Antibody substitutions against phospholipase A2 PC17

Oily side chains, exposed backbone and charged groups lie close together at this site on basic phospholipase A2 PC17, from Laticauda laticaudata. A binder has to cover the nonpolar surface without leaving polar groups deprived of both water and a partner.

Target sequence: NLIQFTYLIECANKGRRTSFNYADYGCYCGIGGSGTPVDKLDRCCKTHDECYAQAEKKGCYPKLTMYNYYCGEGGPYCNSKTECQRFVCDCDVRAADCFARYPYNNKNYNINTSKRCK

Starting antibody Fv: VH: QVQLVQSGAEVKKPGSSVKVSCKASGYSITSDVISWVRQAPGQGLEYLGYILVYFGLTNYNEKFKGRVTITADKSTSTAYMELSSLRSEDTAVYYCARGRYSSIMMDPFAVWGQGTMVTVSS VL: DVVMTQSPLSLPVTLGQPASISCRSSQSFRGGGGNLSVNWFQQRPGQSPRRLIYKLSNRDSGVPDRFSGSGSGTDFTLKISRVEAEDVGVYYCMQLAQDPFTFGQGTKLEIK

The predicted pose of the binder on its target:
Amino acid sequence: NLIQFTYLIECANKGRRTSFNYADYGCYCGIGGSGTPVDKLDRCCKTHDECYAQAEKKGCYPKLTMYNYYCGEGGPYCNSKTECQRFVCDCDVRAADCFARYPYNNKNYNINTSKRCK
Amino acid sequence: QVQLVQSGAEVKKPGSSVKVSCKASGYSITSDVISWVRQAPGQGLEYLGYILVYFGLTNYNEKFKGRVTITADKSTSTAYMELSSLRSEDTAVYYCARGRYSSIMMDPFAVWGQGTMVTVSS
Amino acid sequence: DVVMTQSPLSLPVTLGQPASISCRSSQSFRGGGGNLSVNWFQQRPGQSPRRLIYKLSNRDSGVPDRFSGSGSGTDFTLKISRVEAEDVGVYYCMQLAQDPFTFGQGTKLEIK
């Protein structure tokens, strides 16, 4: 669920940035999402939103589903057994790794989404 | 400074329902997770459930077997917890607590209301 | 349900001395990240709870640096390096790793 995703993000970033940095970034890293992603980090969020939409289509509850995961030296890893738990955990791990891969641009934090995300 | 202000104390009879409100003063709860916790007199804390306000998604402690309902009204920045089929053991102080969430994170129980005493007696 | 067991339940401490409160979970939180689901709260007499520590070891805003949290596996600790008069109250650990979320039974800290 979203509590666990918070921890996976910090695992992948190795403490460099917290989940709060991504909580309102670009067009897709926040509540809702629309328009063209403003950068590659924002694309990570869009892909994650689409992954959650696929989970919901399968009858899963990605915002609420608790899964089993691991934080090792190589970053986050899924160890979940049910189909929904594994699917949702995989969505979150891929996004957490994606966030760690791309540059963070302070100018893209807290943008005017009603004007810039059409 | 954000404050959560809860509704006043209530005295209820067994079998009835109570609805406690939790209002955020000067701040929108749209992006908040609002959780509910109770504390019986002289006892510890017990989790009841939460609501992700923007999406209207709820998670409940199974122990309450459908007796608890959590809702929110974004326009008034107010969350509600309703507990039905009240028993004497439901006598407790009921707290709301807020935290932030988004599509990628949740940090619950960050800021607490003042509590609402609910007394259930015949 | 995960049971969080606190020790001691009553903790008399001399002003200026350190205090340590233990919290043990009935189950290991699977994966190393599960340990990050431990929070600590303070409830001063007559007040609502206040979050002190979130994500195992992070102090919440306005919490003095004399408070620290740590732990792994099933064993978690809240430490107060130098107890002050304002620290009197009941301290609760909480786990957010499994449904339902559960609190420890509380540790009452008193000045002797």

HC and LC mark the antibody's heavy and light chains, and numbering runs sequentially along each chain. However plausible, all the structures and binding effects here are computed, not measured. Each step modifies the running best, initially the starting design.

Step 1. What do HC S103->L, HC M105->E and LC L36->Y do together?

Prediction: The modelled interface deteriorates. The antibody sits differently, losing the HC S103 hydrogen bond to the target's G30 backbone, the HC M105 packing against target S19, F20 and A23, and most of LC L36's contact with target Y7. No single substitution can be blamed.

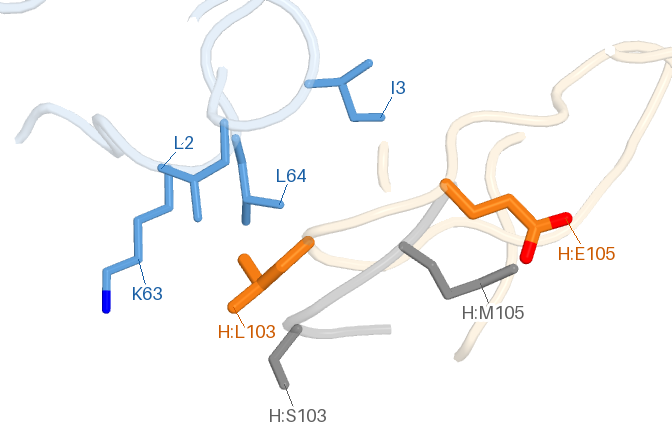
HC S103->L and M105->E near target L2, I3, K63 and L64, with the old binder overlaid on the new pose (old side chains gray, new orange, target blue). Dashes in these pictures mark polar contacts in a single prediction; the text counts only contacts that most of the models share.

Step 2. How does HC R100->I fare?

Prediction: It comes out slightly ahead and becomes the running best. Arginine only grazes target A23, whereas isoleucine rests against target F20, whose ring plausibly suits a nonpolar neighbor.

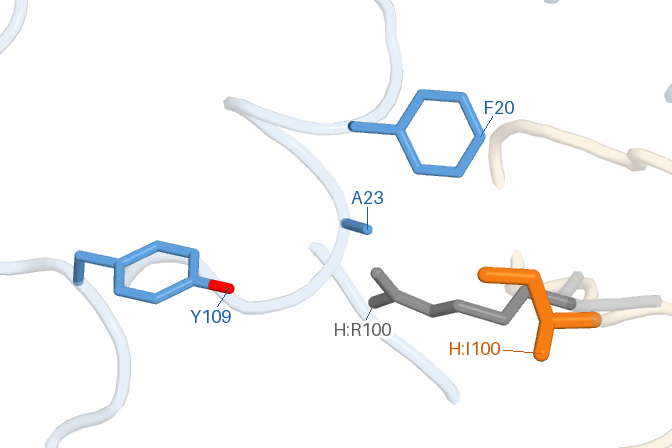
HC R100->I beside target F20, A23 and Y109.

Step 3. What follows from HC F55->Y, HC S103->I and LC R30->M?

Prediction: This variant is less likely to bind, by the model. In an altered pose, HC Y55 meets target Y61 and L64, and LC M30 meets target C71. HC I103 lies against target K63 and L64, without serine's bond to G30. As in step 1, the missing hydroxyl is suspect but not isolated.

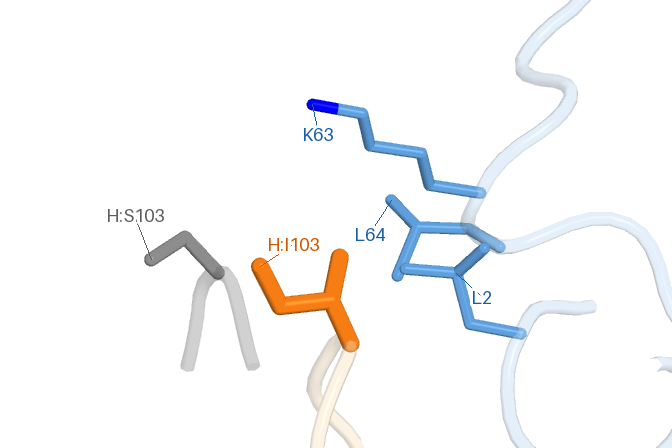
HC S103->I near target L2, K63 and L64, with the old binder overlaid.

Step 4. What is the effect of HC I104->V?

Prediction: The modelled interface improves, and valine is carried forward. It keeps target F5 and Y22 as neighbors, trading I9 and S19 for F99. Being one carbon smaller may let it sit more comfortably among these aromatic rings.

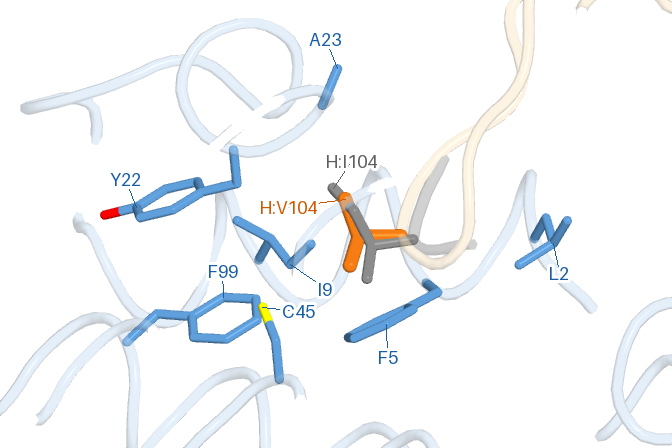
HC I104->V among target F5, I9, Y22 and F99.

Step 5. How do HC F55->D, LC R30->A and LC G31->N perform?

Prediction: They come out ahead, and all join the running best. HC D55 gives up phenylalanine's contact with target I31 but forms a salt bridge with target K63, a likely benefit. LC A30 loses the hydrogen bond to target N68. LC N31 touches target Y70, and its backbone pairs with C71 instead of Y69. This step alone cannot divide the credit.

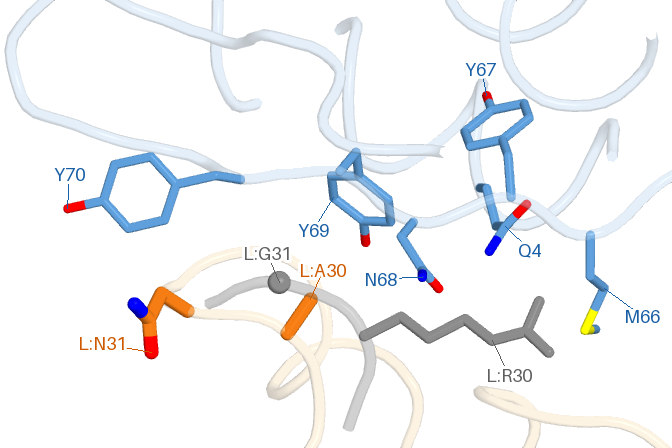
LC G31->N and R30->A near target N68, Y69 and Y70.

Step 6. What does LC S37->M do?

Prediction: The modelled interface holds about level, so serine stays. Methionine reaches beyond target Y7 to I3, Q4 and Y69, but HC S103 loses its bond to the target's Y28 backbone, perhaps offsetting the extra packing.

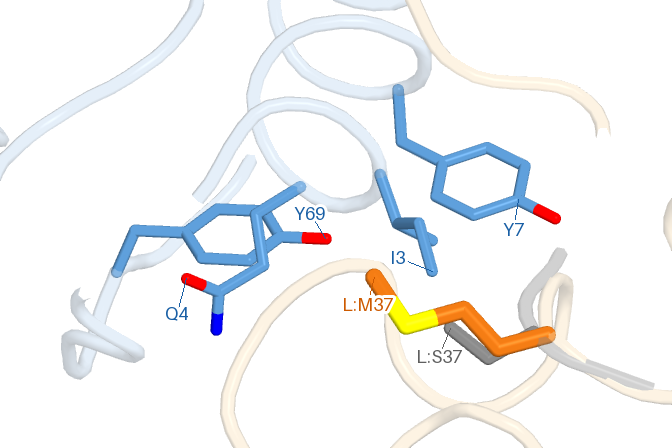
LC S37->M beside target I3, Q4, Y7 and Y69.

Step 7. What about HC I100->R, HC P108->L and LC N31->Q?

Prediction: The variant roughly ties with the running best, which stands. HC R100 lets go of target F20, HC L108 still meets target I3, and LC Q31 loses the backbone bond to target C71. The contacts do not explain why these losses cost so little.

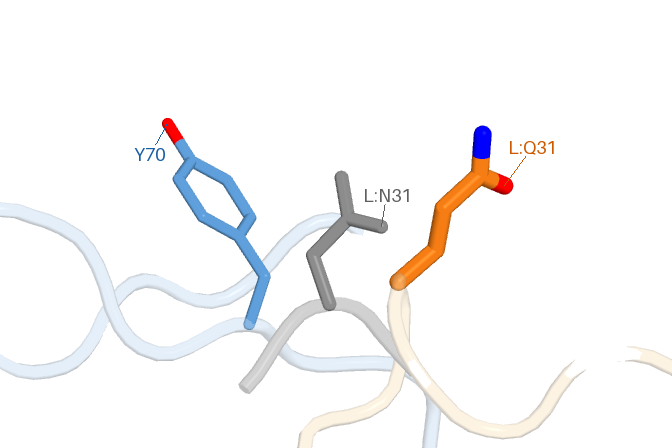
LC N31->Q beside target Y70.

Step 8. How does LC K55->N compare?

Prediction: It is about as likely to bind, by the model, and is not kept. Asparagine loses the salt bridge to target E10 and most contact with Y7. This ion pair may barely repay the cost of shedding water.

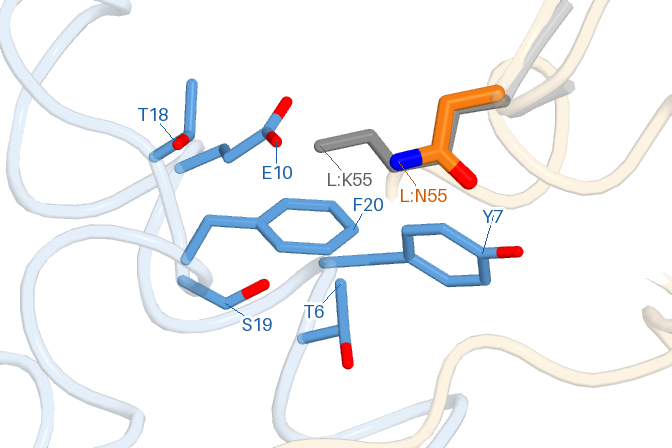
LC K55->N near target T6, Y7 and E10.

Step 9. What happens with HC Y50->I?

Prediction: The modelled interface is no better or worse, and tyrosine remains. The shorter isoleucine loses touch with target L64, but HC L52 picks up that contact and may compensate.

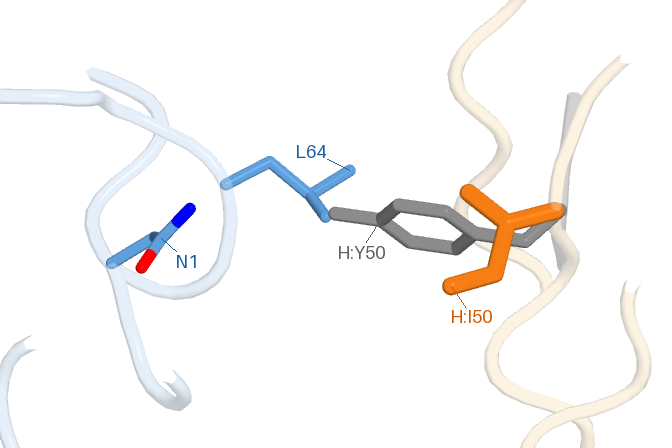
HC Y50->I near target N1 and L64.

Step 10. How do HC S102->N, LC G33->Y and LC K55->R fare?

Prediction: They finish about even with the running best and are dropped. LC Y33 hydrogen-bonds to target C71 and E73, and LC R55 preserves the bridge to target E10. HC N102, however, loses serine's bond to the target's A23 backbone, so gains and losses may cancel.

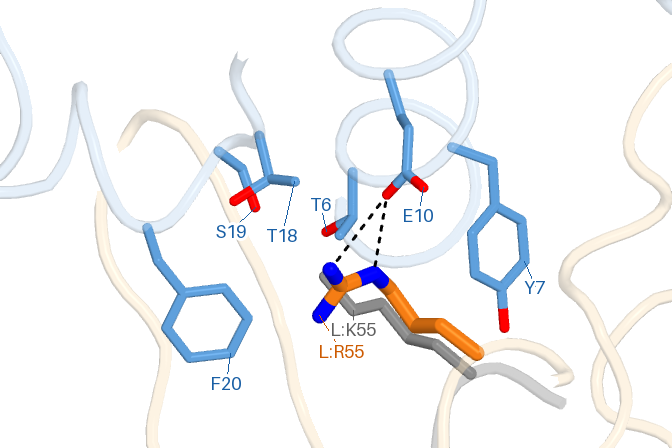
LC K55->R near target Y7, E10, T18 and F20.

Step 11. What comes of HC L57->D, LC G33->N and LC V38->L?

Prediction: Modelled binding hardly changes, and none is kept. HC D57 retains target L64 but loses K63, forming no salt bridge despite its charge. Neither LC position engages the target firmly, before or after.

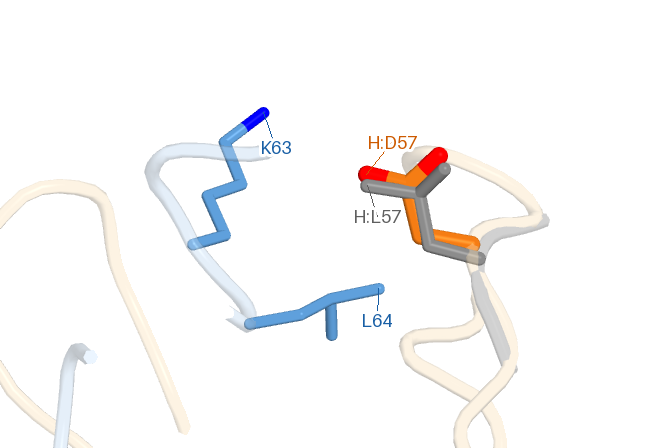
HC L57->D beside target K63 and L64.

Step 12. What do HC S103->G, HC M105->A and LC A30->V produce?

Prediction: The variant comes out behind. HC G103 loses the bonds to the target's Y28 and G30 backbone, HC A105 loses the packing against target F20 and A23, and LC V30 merely brushes the target. Trimming the HC side chains is the likely cause, though their shares are unknown.

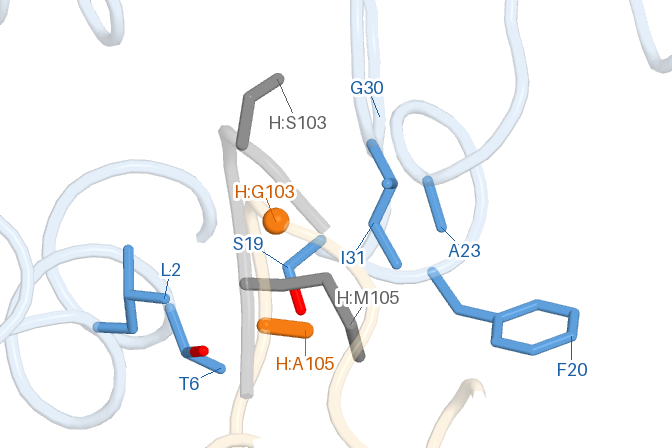
HC S103->G and M105->A near target F20, A23, G30 and I31.

Step 13. What does LC G34->Y change?

Prediction: The result is a near tie, so glycine stays. Where glycine skims target Y69, tyrosine lies against C11 and C71. Nearby LC L36 loses its hold on target Y7, possibly cancelling the gain.

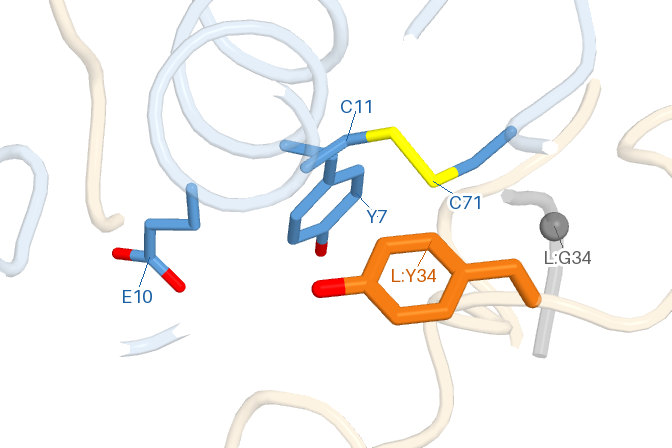
LC G34->Y near target Y7, C11 and C71, with the old binder overlaid.

Step 14. How do HC L57->W, HC V104->F and HC M105->R compare?

Prediction: The modelled interface deteriorates sharply. HC W57 spreads onto target E56, Y61 and P62, HC F104 extends to target Y28, C45 and H48, and HC R105 places a charge against target F20 and A23. Meanwhile HC I100, Y101 and S102 lose packing. The added bulk may displace this loop, but no substitution is tested alone.

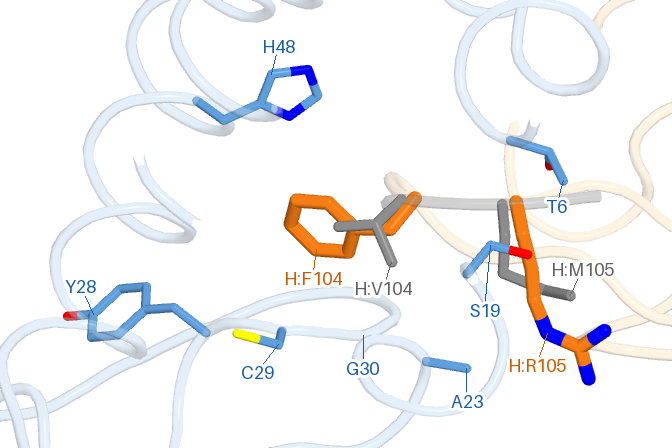
HC V104->F and M105->R near target S19, A23, Y28 and H48.

Step 15. What is the effect of LC N31->G?

Prediction: Binding is about equally likely, by the model, and asparagine stays. Glycine loses the contact with target Y70 but keeps the backbone bond to C71, which needs no side chain. Asparagine therefore probably contributes little in step 5.

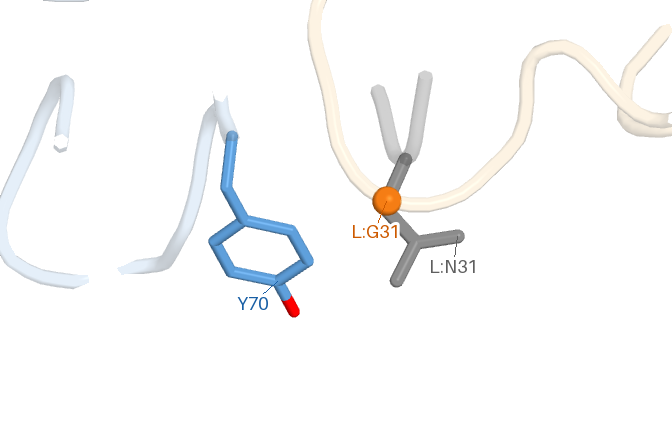
LC N31->G beside target Y70.

Step 16. How does LC G32->Y perform?

Prediction: It comes out about level and is not adopted. Glycine grazes target C71, while tyrosine contacts N68 and bonds through its backbone to Q4. Contacts lost at HC L52 and S103 may balance this.

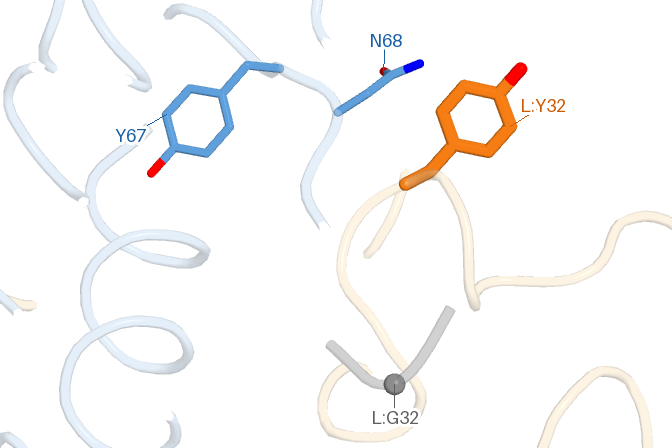
LC G32->Y near target Y67 and N68, with the old binder overlaid.

Step 17. What happens with HC D55->S?

Prediction: The design is less likely to bind, by the model, so aspartate stays. Short, neutral serine loses both the salt bridge and the packing with target K63. This single substitution supports HC D55 as a source of the gain in step 5.

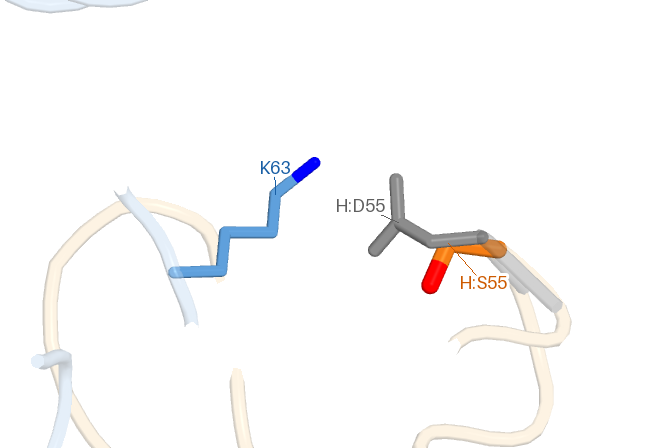
HC D55->S beside target K63.

Step 18. What does HC D107->I do?

Prediction: The modelled interface fares about the same, and the running best stands. Isoleucine keeps target F20 and adds T6, but HC Y101 and S102 lose packing, perhaps an even trade.

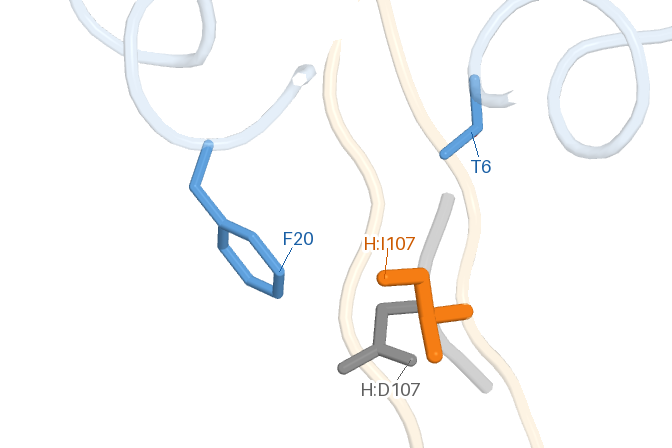
HC D107->I beside target T6 and F20.

The overall best is the design from step 5, which comes out far ahead of the start in the prediction, with a confidently modelled interface. It carries HC F55->D, R100->I and I104->V, with LC R30->A and G31->N.

Final sequence: VH: QVQLVQSGAEVKKPGSSVKVSCKASGYSITSDVISWVRQAPGQGLEYLGYILVYDGLTNYNEKFKGRVTITADKSTSTAYMELSSLRSEDTAVYYCARGIYSSVMMDPFAVWGQGTMVTVSS VL: DVVMTQSPLSLPVTLGQPASISCRSSQSFANGGGNLSVNWFQQRPGQSPRRLIYKLSNRDSGVPDRFSGSGSGTDFTLKISRVEAEDVGVYYCMQLAQDPFTFGQGTKLEIK

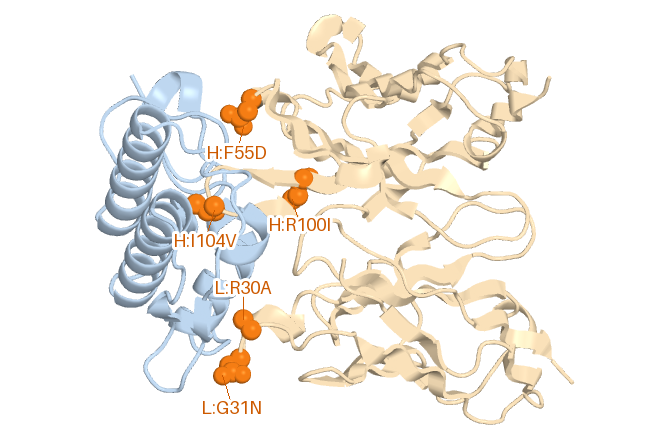
The final complex, with the target pale blue, the binder pale orange and side chains that differ from the start as orange spheres.

The predictions favor an interface built around the third HC binding loop. Valine suits HC 104 better than isoleucine among target F5, Y22 and F99, and isoleucine at HC 100 helps slightly against target F20. HC S103 offers a small hydroxyl group to the target's backbone, and HC M105 a flexible nonpolar chain to target F20 and A23. Every variant replacing either falls behind, though always alongside other substitutions. Outside this loop, the model prefers aspartate at HC 55, facing target K63.

The LC contacts around target Y7, E10 and Y69 to C71 appear more tolerant, and extra packing there brings no clear predicted gain. The predictions argue against losing the charge at HC 55 and, less certainly, against a large ring at HC 104, a charged or truncated side chain at HC 105, or removal of the hydroxyl at HC 103.